Interviewer: A phenylalanine sits on a helix beside an open strand edge in our target, bacterial lipoyl synthase.

The target sequence is MTRDDLPDGGAGAFAAVIHSVRAANEGVSIEVLIPDFRGDLELLNVVLKARPDVLNHNLETVRRLYTAARPQSDYERSLSVLRHASKQGCVTKTGIMVGLGERWDELEDLFADVARAGCSMMTIGQYLRPSEQHLPVDRFYTPDEFAMLRSSAEKAGVSHVESGPLVRSSYHAARQVKHATRER

The starting minibinder is DEPNIIVLKAEDIEPIKLPRKKGKKPSVTIEMADEDEEIEEPEEGIVLIVLKLDGKKMPIRVENEEQ

Co-folded model of the target and the binder:
Amino acid sequence: MTRDDLPDGGAGAFAAVIHSVRAANEGVSIEVLIPDFRGDLELLNVVLKARPDVLNHNLETVRRLYTAARPQSDYERSLSVLRHASKQGCVTKTGIMVGLGERWDELEDLFADVARAGCSMMTIGQYLRPSEQHLPVDRFYTPDEFAMLRSSAEKAGVSHVESGPLVRSSYHAARQVKHATRER
Amino acid sequence: DEPNIIVLKAEDIEPIKLPRKKGKKPSVTIEMADEDEEIEEPEEGIVLIVLKLDGKKMPIRVENEEQ
């Protein structure tokens, strides 16, 4: 969530905390989960200059459902965050929740968009209704369907995908980073 | 793991020590406190950041000096 009452949307606070954590914790792996900064790439650069190990920005859902699920957000703006960070050499991560009413072809389009942005890490989890004020669950995906989603995302070019009903974007950050670095 | 106010000037960055187990290198996620936490809007000039480590949350108060 972008803090509209802050001139820098909180970018400076992210950078300061990254520096403060790294200064006191040798060998720490730092992932930042950031908002879209309303599309201001200079604010994103403030965070990137602090050199997090992973920059995570969640897409959450497919393009069509953004109006209903994330009315204050913009699908293309979120992709631009991932694209810019990737072009600057940062390892990028995104995540979605399924079961909001999306079609399979829309998920395939999203996976292609993620790969084209240069984003190498992705989580796919099951949407669970946080409150009565949120969208209802349209359906629950089976373990086999999550495996098919993983394969589809990998085929689209996303290098490291975690897909399952208990998967959350920050929940498995250390596992995904370790897997990526192990191949080197 | 206590809440801290960090001055956002380059020369005076306060270290934040994370709880850790011996022999393990820490991995942390940094995010802004937001709608998922139902945290009160912070005072003017304070940004509330949450560190997530091993399933635990550690709130940090950051003093955002705007020039």

How do they meet?

Designer: The binder's second strand pairs with target residues S29 to L33, and binder I30 reaches that phenylalanine, F14. A binder loop follows the helix toward target N25. All structures here, and all verdicts on whether binding rises, falls or holds, are computed rather than measured.

Interviewer: Do the binder substitutions L8Q and I16E give the target a stronger partner than the starting design, our reference?

Designer: No, a far weaker one is predicted. Binder L8 rests against target A16, while I16 lies against target S20 and hydrogen-bonds through its backbone to S20 and N25. Q8 and E16 lose these contacts, and the binder shifts. Polar side chains probably suit this helix face poorly, though either could be responsible.

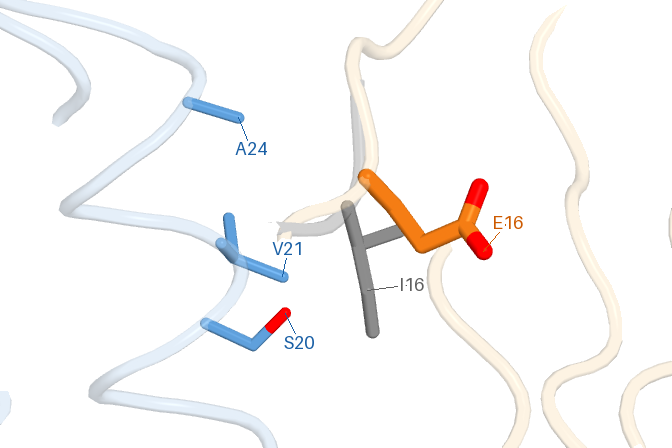
I16E near target S20, V21 and A24, with the old side chain gray, the new one orange and target residues blue. Each close-up shows one of several predicted models, with close polar atoms joined by dashes; only those that persist from model to model count as bonds in the text.

Interviewer: After E14S, how well does it bind?

Designer: About as well as before, by prediction. This loop position hydrogen-bonds to target S20 through its backbone, which serine does equally well.

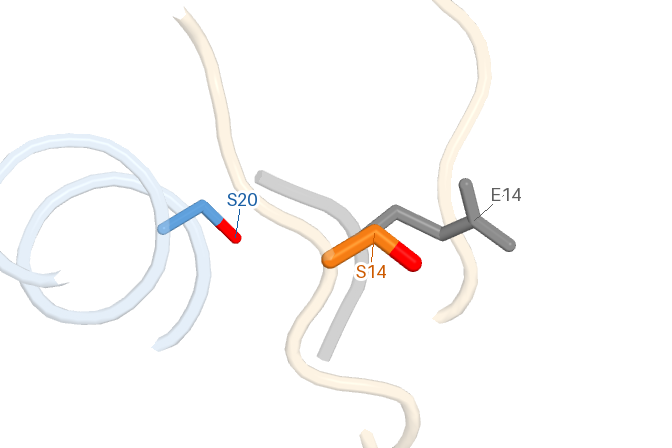
E14S beside target S20.

Interviewer: Is the variant with I30M, P42D and N64K likely to gain or lose affinity?

Designer: Likely neither. Flexible, hydrophobic M30 preserves the strand pairing and contacts with target F14, V17, I18 and V32, losing only the target's own I30. Binder position 42 lets go of target R3, and 64 remains peripheral.

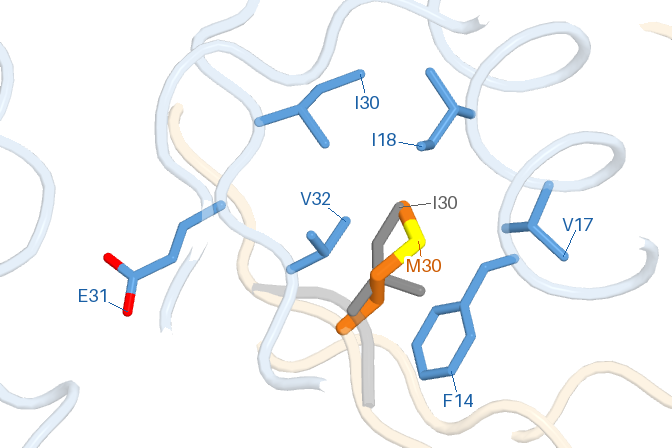
I30M among target F14, V17, I18, I30, E31 and V32.

Interviewer: What do L18Q and P26L do to affinity?

Designer: They lower it sharply in the prediction, and the binder cannot be placed reliably. In the reference, loop residue L18 meets target V21 and N25, while P26 touches target V28 and pairs with S29. Disturbing either anchor could explain it.

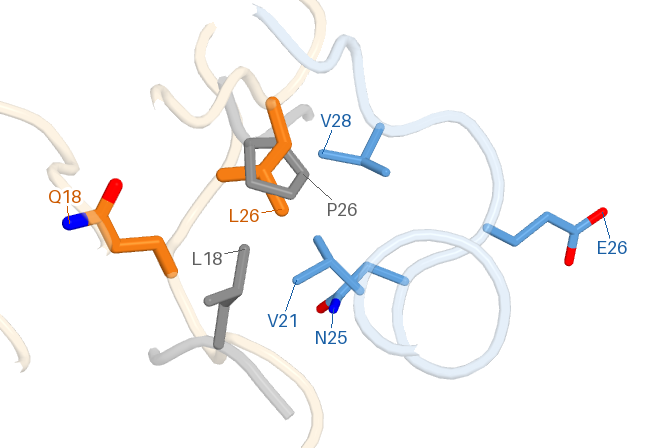
P26L and L18Q with target V21, N25, E26 and V28.

Interviewer: Any binding penalty from L8S, I30W and E66V?

Designer: Yes, a large predicted penalty, with no trustworthy arrangement of the complex. Tryptophan may be too bulky for the pocket beside target F14, but serine also removes the leucine that meets target A16. Binder E66 has no lasting contact to lose.

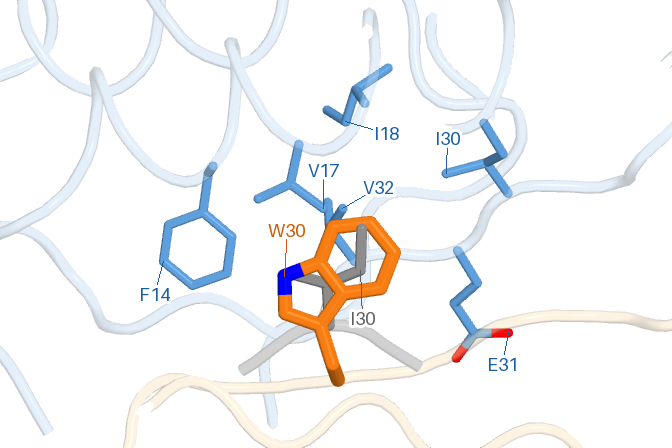
I30W with target F14, V17, I18, I30, E31 and V32.

Interviewer: Where does I13G stand relative to the reference?

Designer: Level with it in predicted binding. The loop gives up its contact with target H19, and glycine only grazes S20, so that contact seems dispensable.

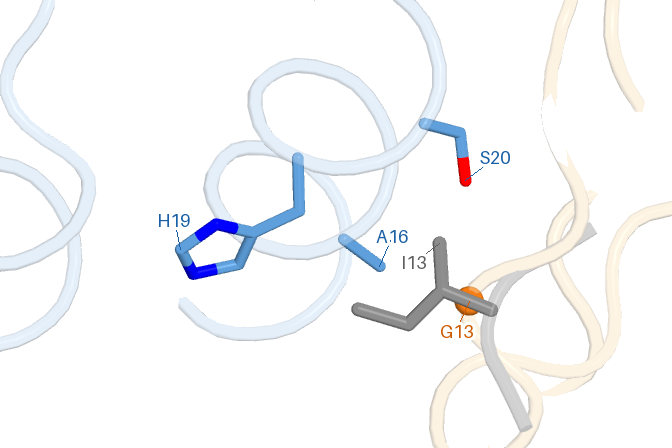
I13G near target A16, H19 and S20.

Interviewer: Do K17I and I49Y make a stronger partner?

Designer: No, a weaker one is expected. Loop position 17 only brushes the target either way. On the third strand, I49 meets target A13 and V17, whereas tyrosine finds no stable contact, and the binder moves. The ring may fit poorly, though it is not tested alone.

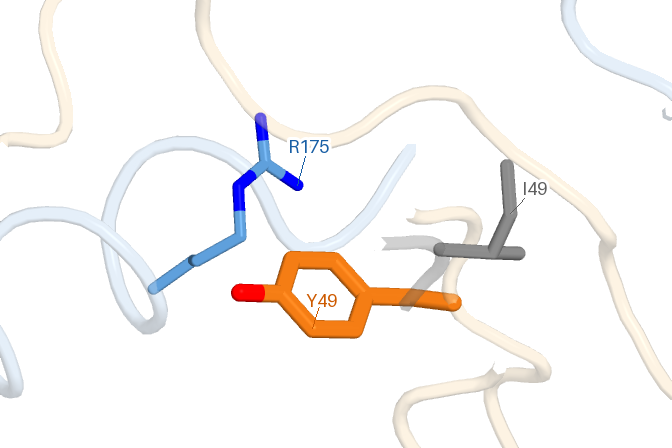
I49Y with target R175, the old binder overlaid on the new pose.

Interviewer: How well does it bind after E35K and E41D?

Designer: Probably about as well as before. Neither loop position grips the target in this reference, which may be why even a charge reversal passes.

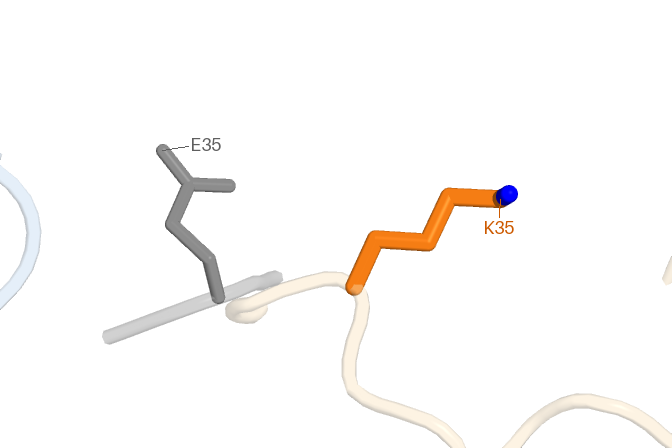
E35K, the old binder overlaid on the new pose, with no target residue near enough to draw.

Interviewer: Are P15T, E35A and L51Q likely to gain or lose affinity?

Designer: Likely to lose it. Binder position 15 leaves target A24, and 51, on the third strand, leaves V21; 35 is marginal already. The binder shifts, and its loop loses the backbone bonds to target S20. Thinner hydrophobic cover over the helix is a plausible cause.

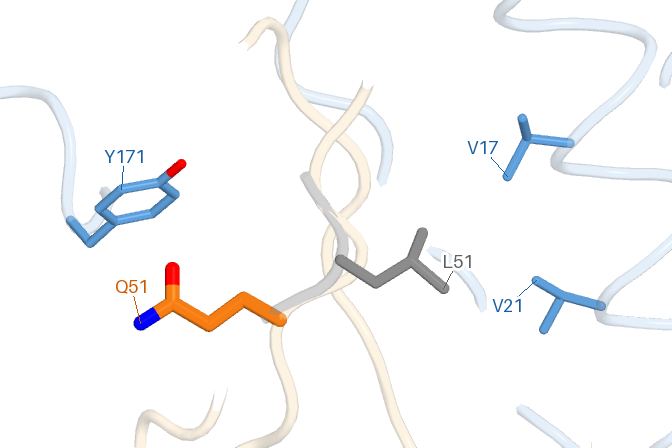
L51Q with target V17, V21 and Y171.

Interviewer: What does T29I do to affinity?

Designer: Nothing meaningful is predicted. This second-strand residue trades target S170 for E31. As the binder moves, it gains a hydrogen bond to target Y171's backbone but loses contact with H19 and R3, perhaps an even exchange.

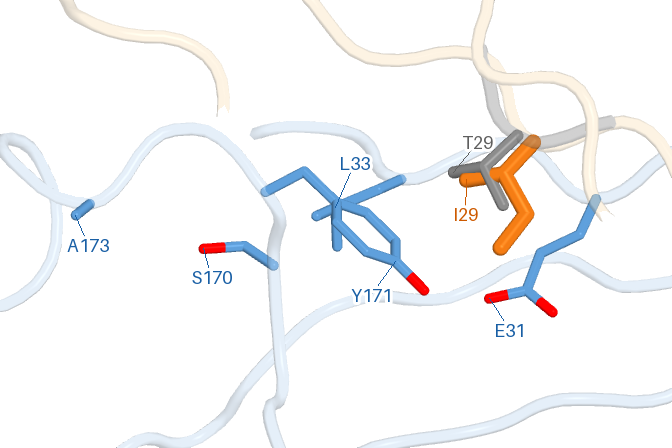
T29I with target E31, L33, S170, Y171 and A173.

Interviewer: Any penalty from P59L?

Designer: None; it's a predicted bonus, and this variant becomes the reference. Proline on the fourth strand has no lasting target contact, whereas leucine lies against target Y171. Covering that aromatic ring probably helps, and leucine also suits a strand better. The binder resettles too, so the gain may not be purely local.

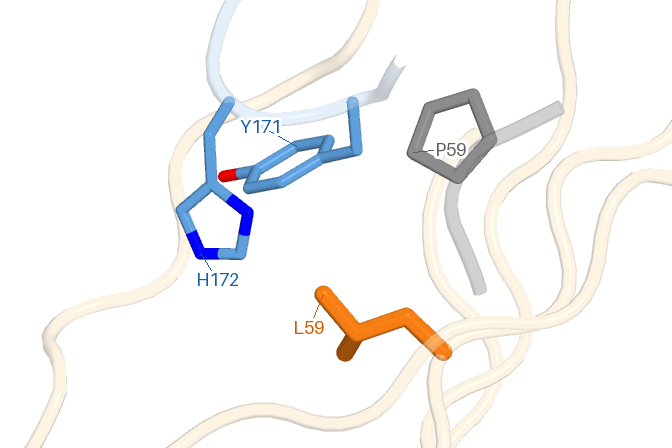
P59L with target Y171 and H172, the old binder overlaid on the new pose.

Interviewer: Where does the variant with L18H and E41Q stand?

Designer: Far behind the new reference in predicted binding. H18 loses target V21 and the backbone bond to N25. Q41 loses a backbone bond to target K178, which E41 makes in this reference. I suspect the missing leucine, but both changes cost contacts.

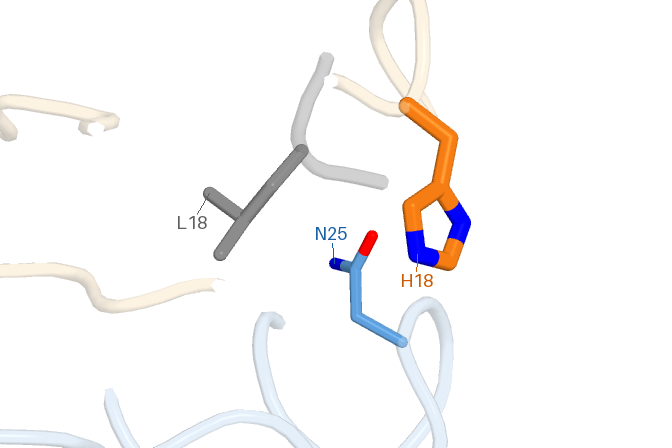
L18H with target N25, the old binder overlaid on the new pose.

Interviewer: Does M32S give a stronger partner?

Designer: No, an equivalent one, as modelled. At the end of the second strand, serine keeps target F14 but gives up L6 and G10. Methionine's longer reach appears optional.

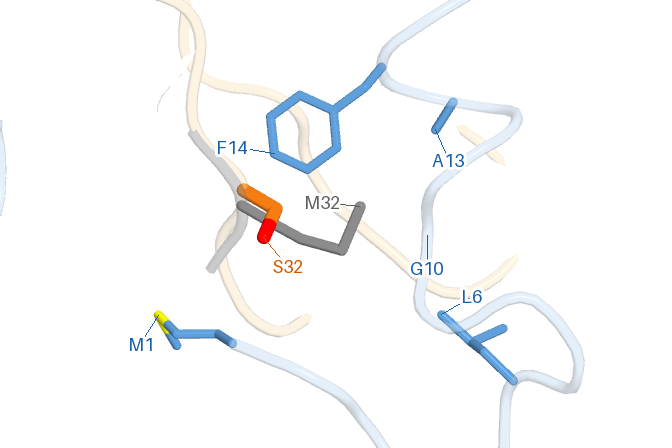
M32S with target M1, L6, G10, A13 and F14.

Interviewer: After L18E and I30L, how well does it bind?

Designer: Probably less well than before. L30 keeps the strand pairing and most of the pocket, exchanging target I18 for target I30. E18 loses target V21 and its bond to N25, and nearby binder I16 comes off S20. That points to position 18, where every polar replacement accompanies a predicted loss, though never as a lone substitution.

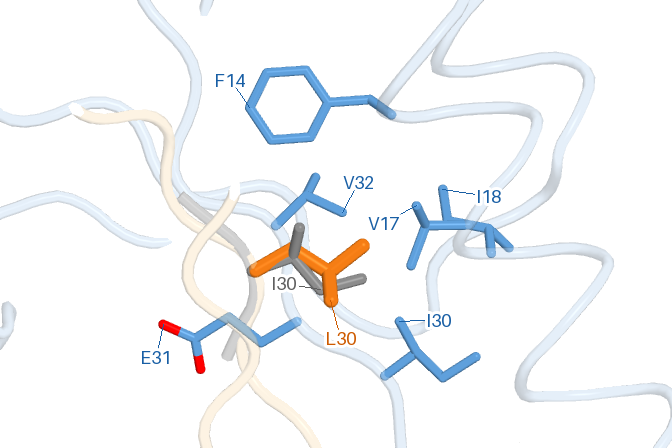
I30L among target F14, V17, I18, I30, E31 and V32.

Interviewer: Are A10M and N64Q likely to gain or lose affinity?

Designer: Likely to gain it, and both carry forward into the reference. Alanine in the loop has no steady contact, but methionine reaches target A13 and V17, plausibly burying more hydrophobic surface. Position 64 stays clear of the target, though its part cannot be separated. Binder E38 also gains a salt bridge to target R175.

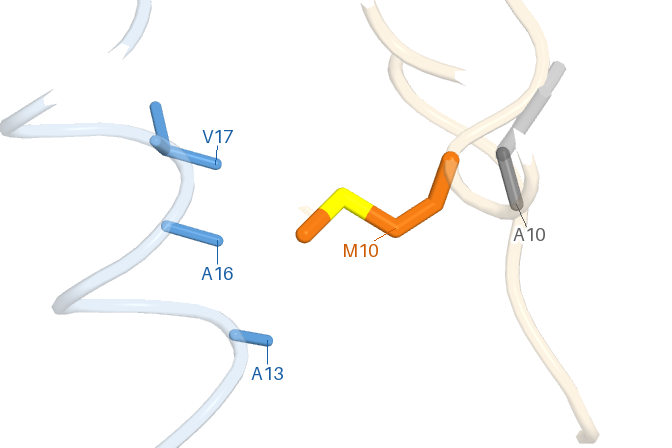
A10M near target A13, A16 and V17.

Interviewer: What do I13L, E14Q and L51I do to affinity?

Designer: They raise predicted affinity, and all are kept. L13 retains target A16 and adds S20, Q14 loses its backbone bond to S20, and I51 meets V17 as leucine does. Binder I30 adds target I18, while the E38 salt bridge goes. These mixed changes don't clearly explain the gain.

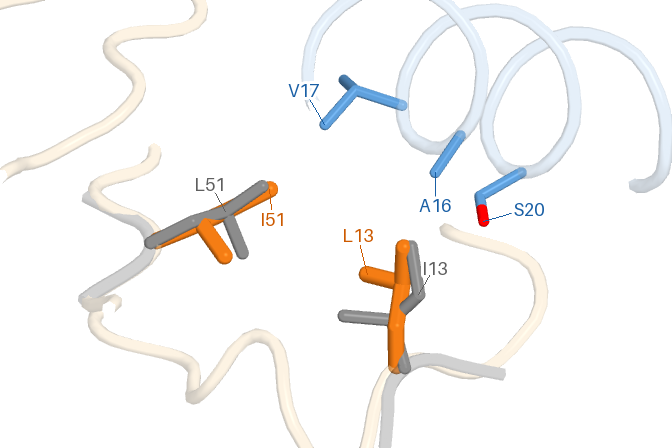
I13L and L51I with target A16, V17 and S20.

Interviewer: Which design is best overall?

Designer: That last variant, predicted to bind far better than the start, with a confidently modelled interface. It carries A10M, I13L, E14Q, L51I, P59L and N64Q.

Its sequence is DEPNIIVLKMEDLQPIKLPRKKGKKPSVTIEMADEDEEIEEPEEGIVLIVIKLDGKKMLIRVEQEEQ

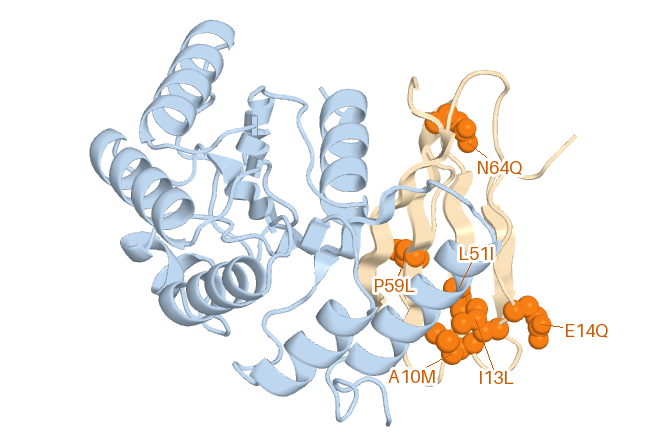
The final complex, target pale blue and binder pale orange, with side chains that differ from the start as orange spheres.

Interviewer: What does this target want from a binder?

Designer: The predictions favor a strand whose positions 28 and 30 pair with target S29, E31 and L33, with isoleucine or methionine at 30 filling the pocket by F14. They favor hydrophobic cover along that helix from binder M10, L13, I16, L18 and I51, backbone bonds to target S20 and N25, and leucine at 59 against target Y171. At the rim, binder E37, E43 and K56 pair with target R175, R168 and D5, though these go untested. Binder positions 14, 29, 32 and 35 look tolerant. The predictions argue against polar residues at 8, 16, 18 and 51 and large aromatics at 30 and 49, with the caution that each appears only alongside other substitutions.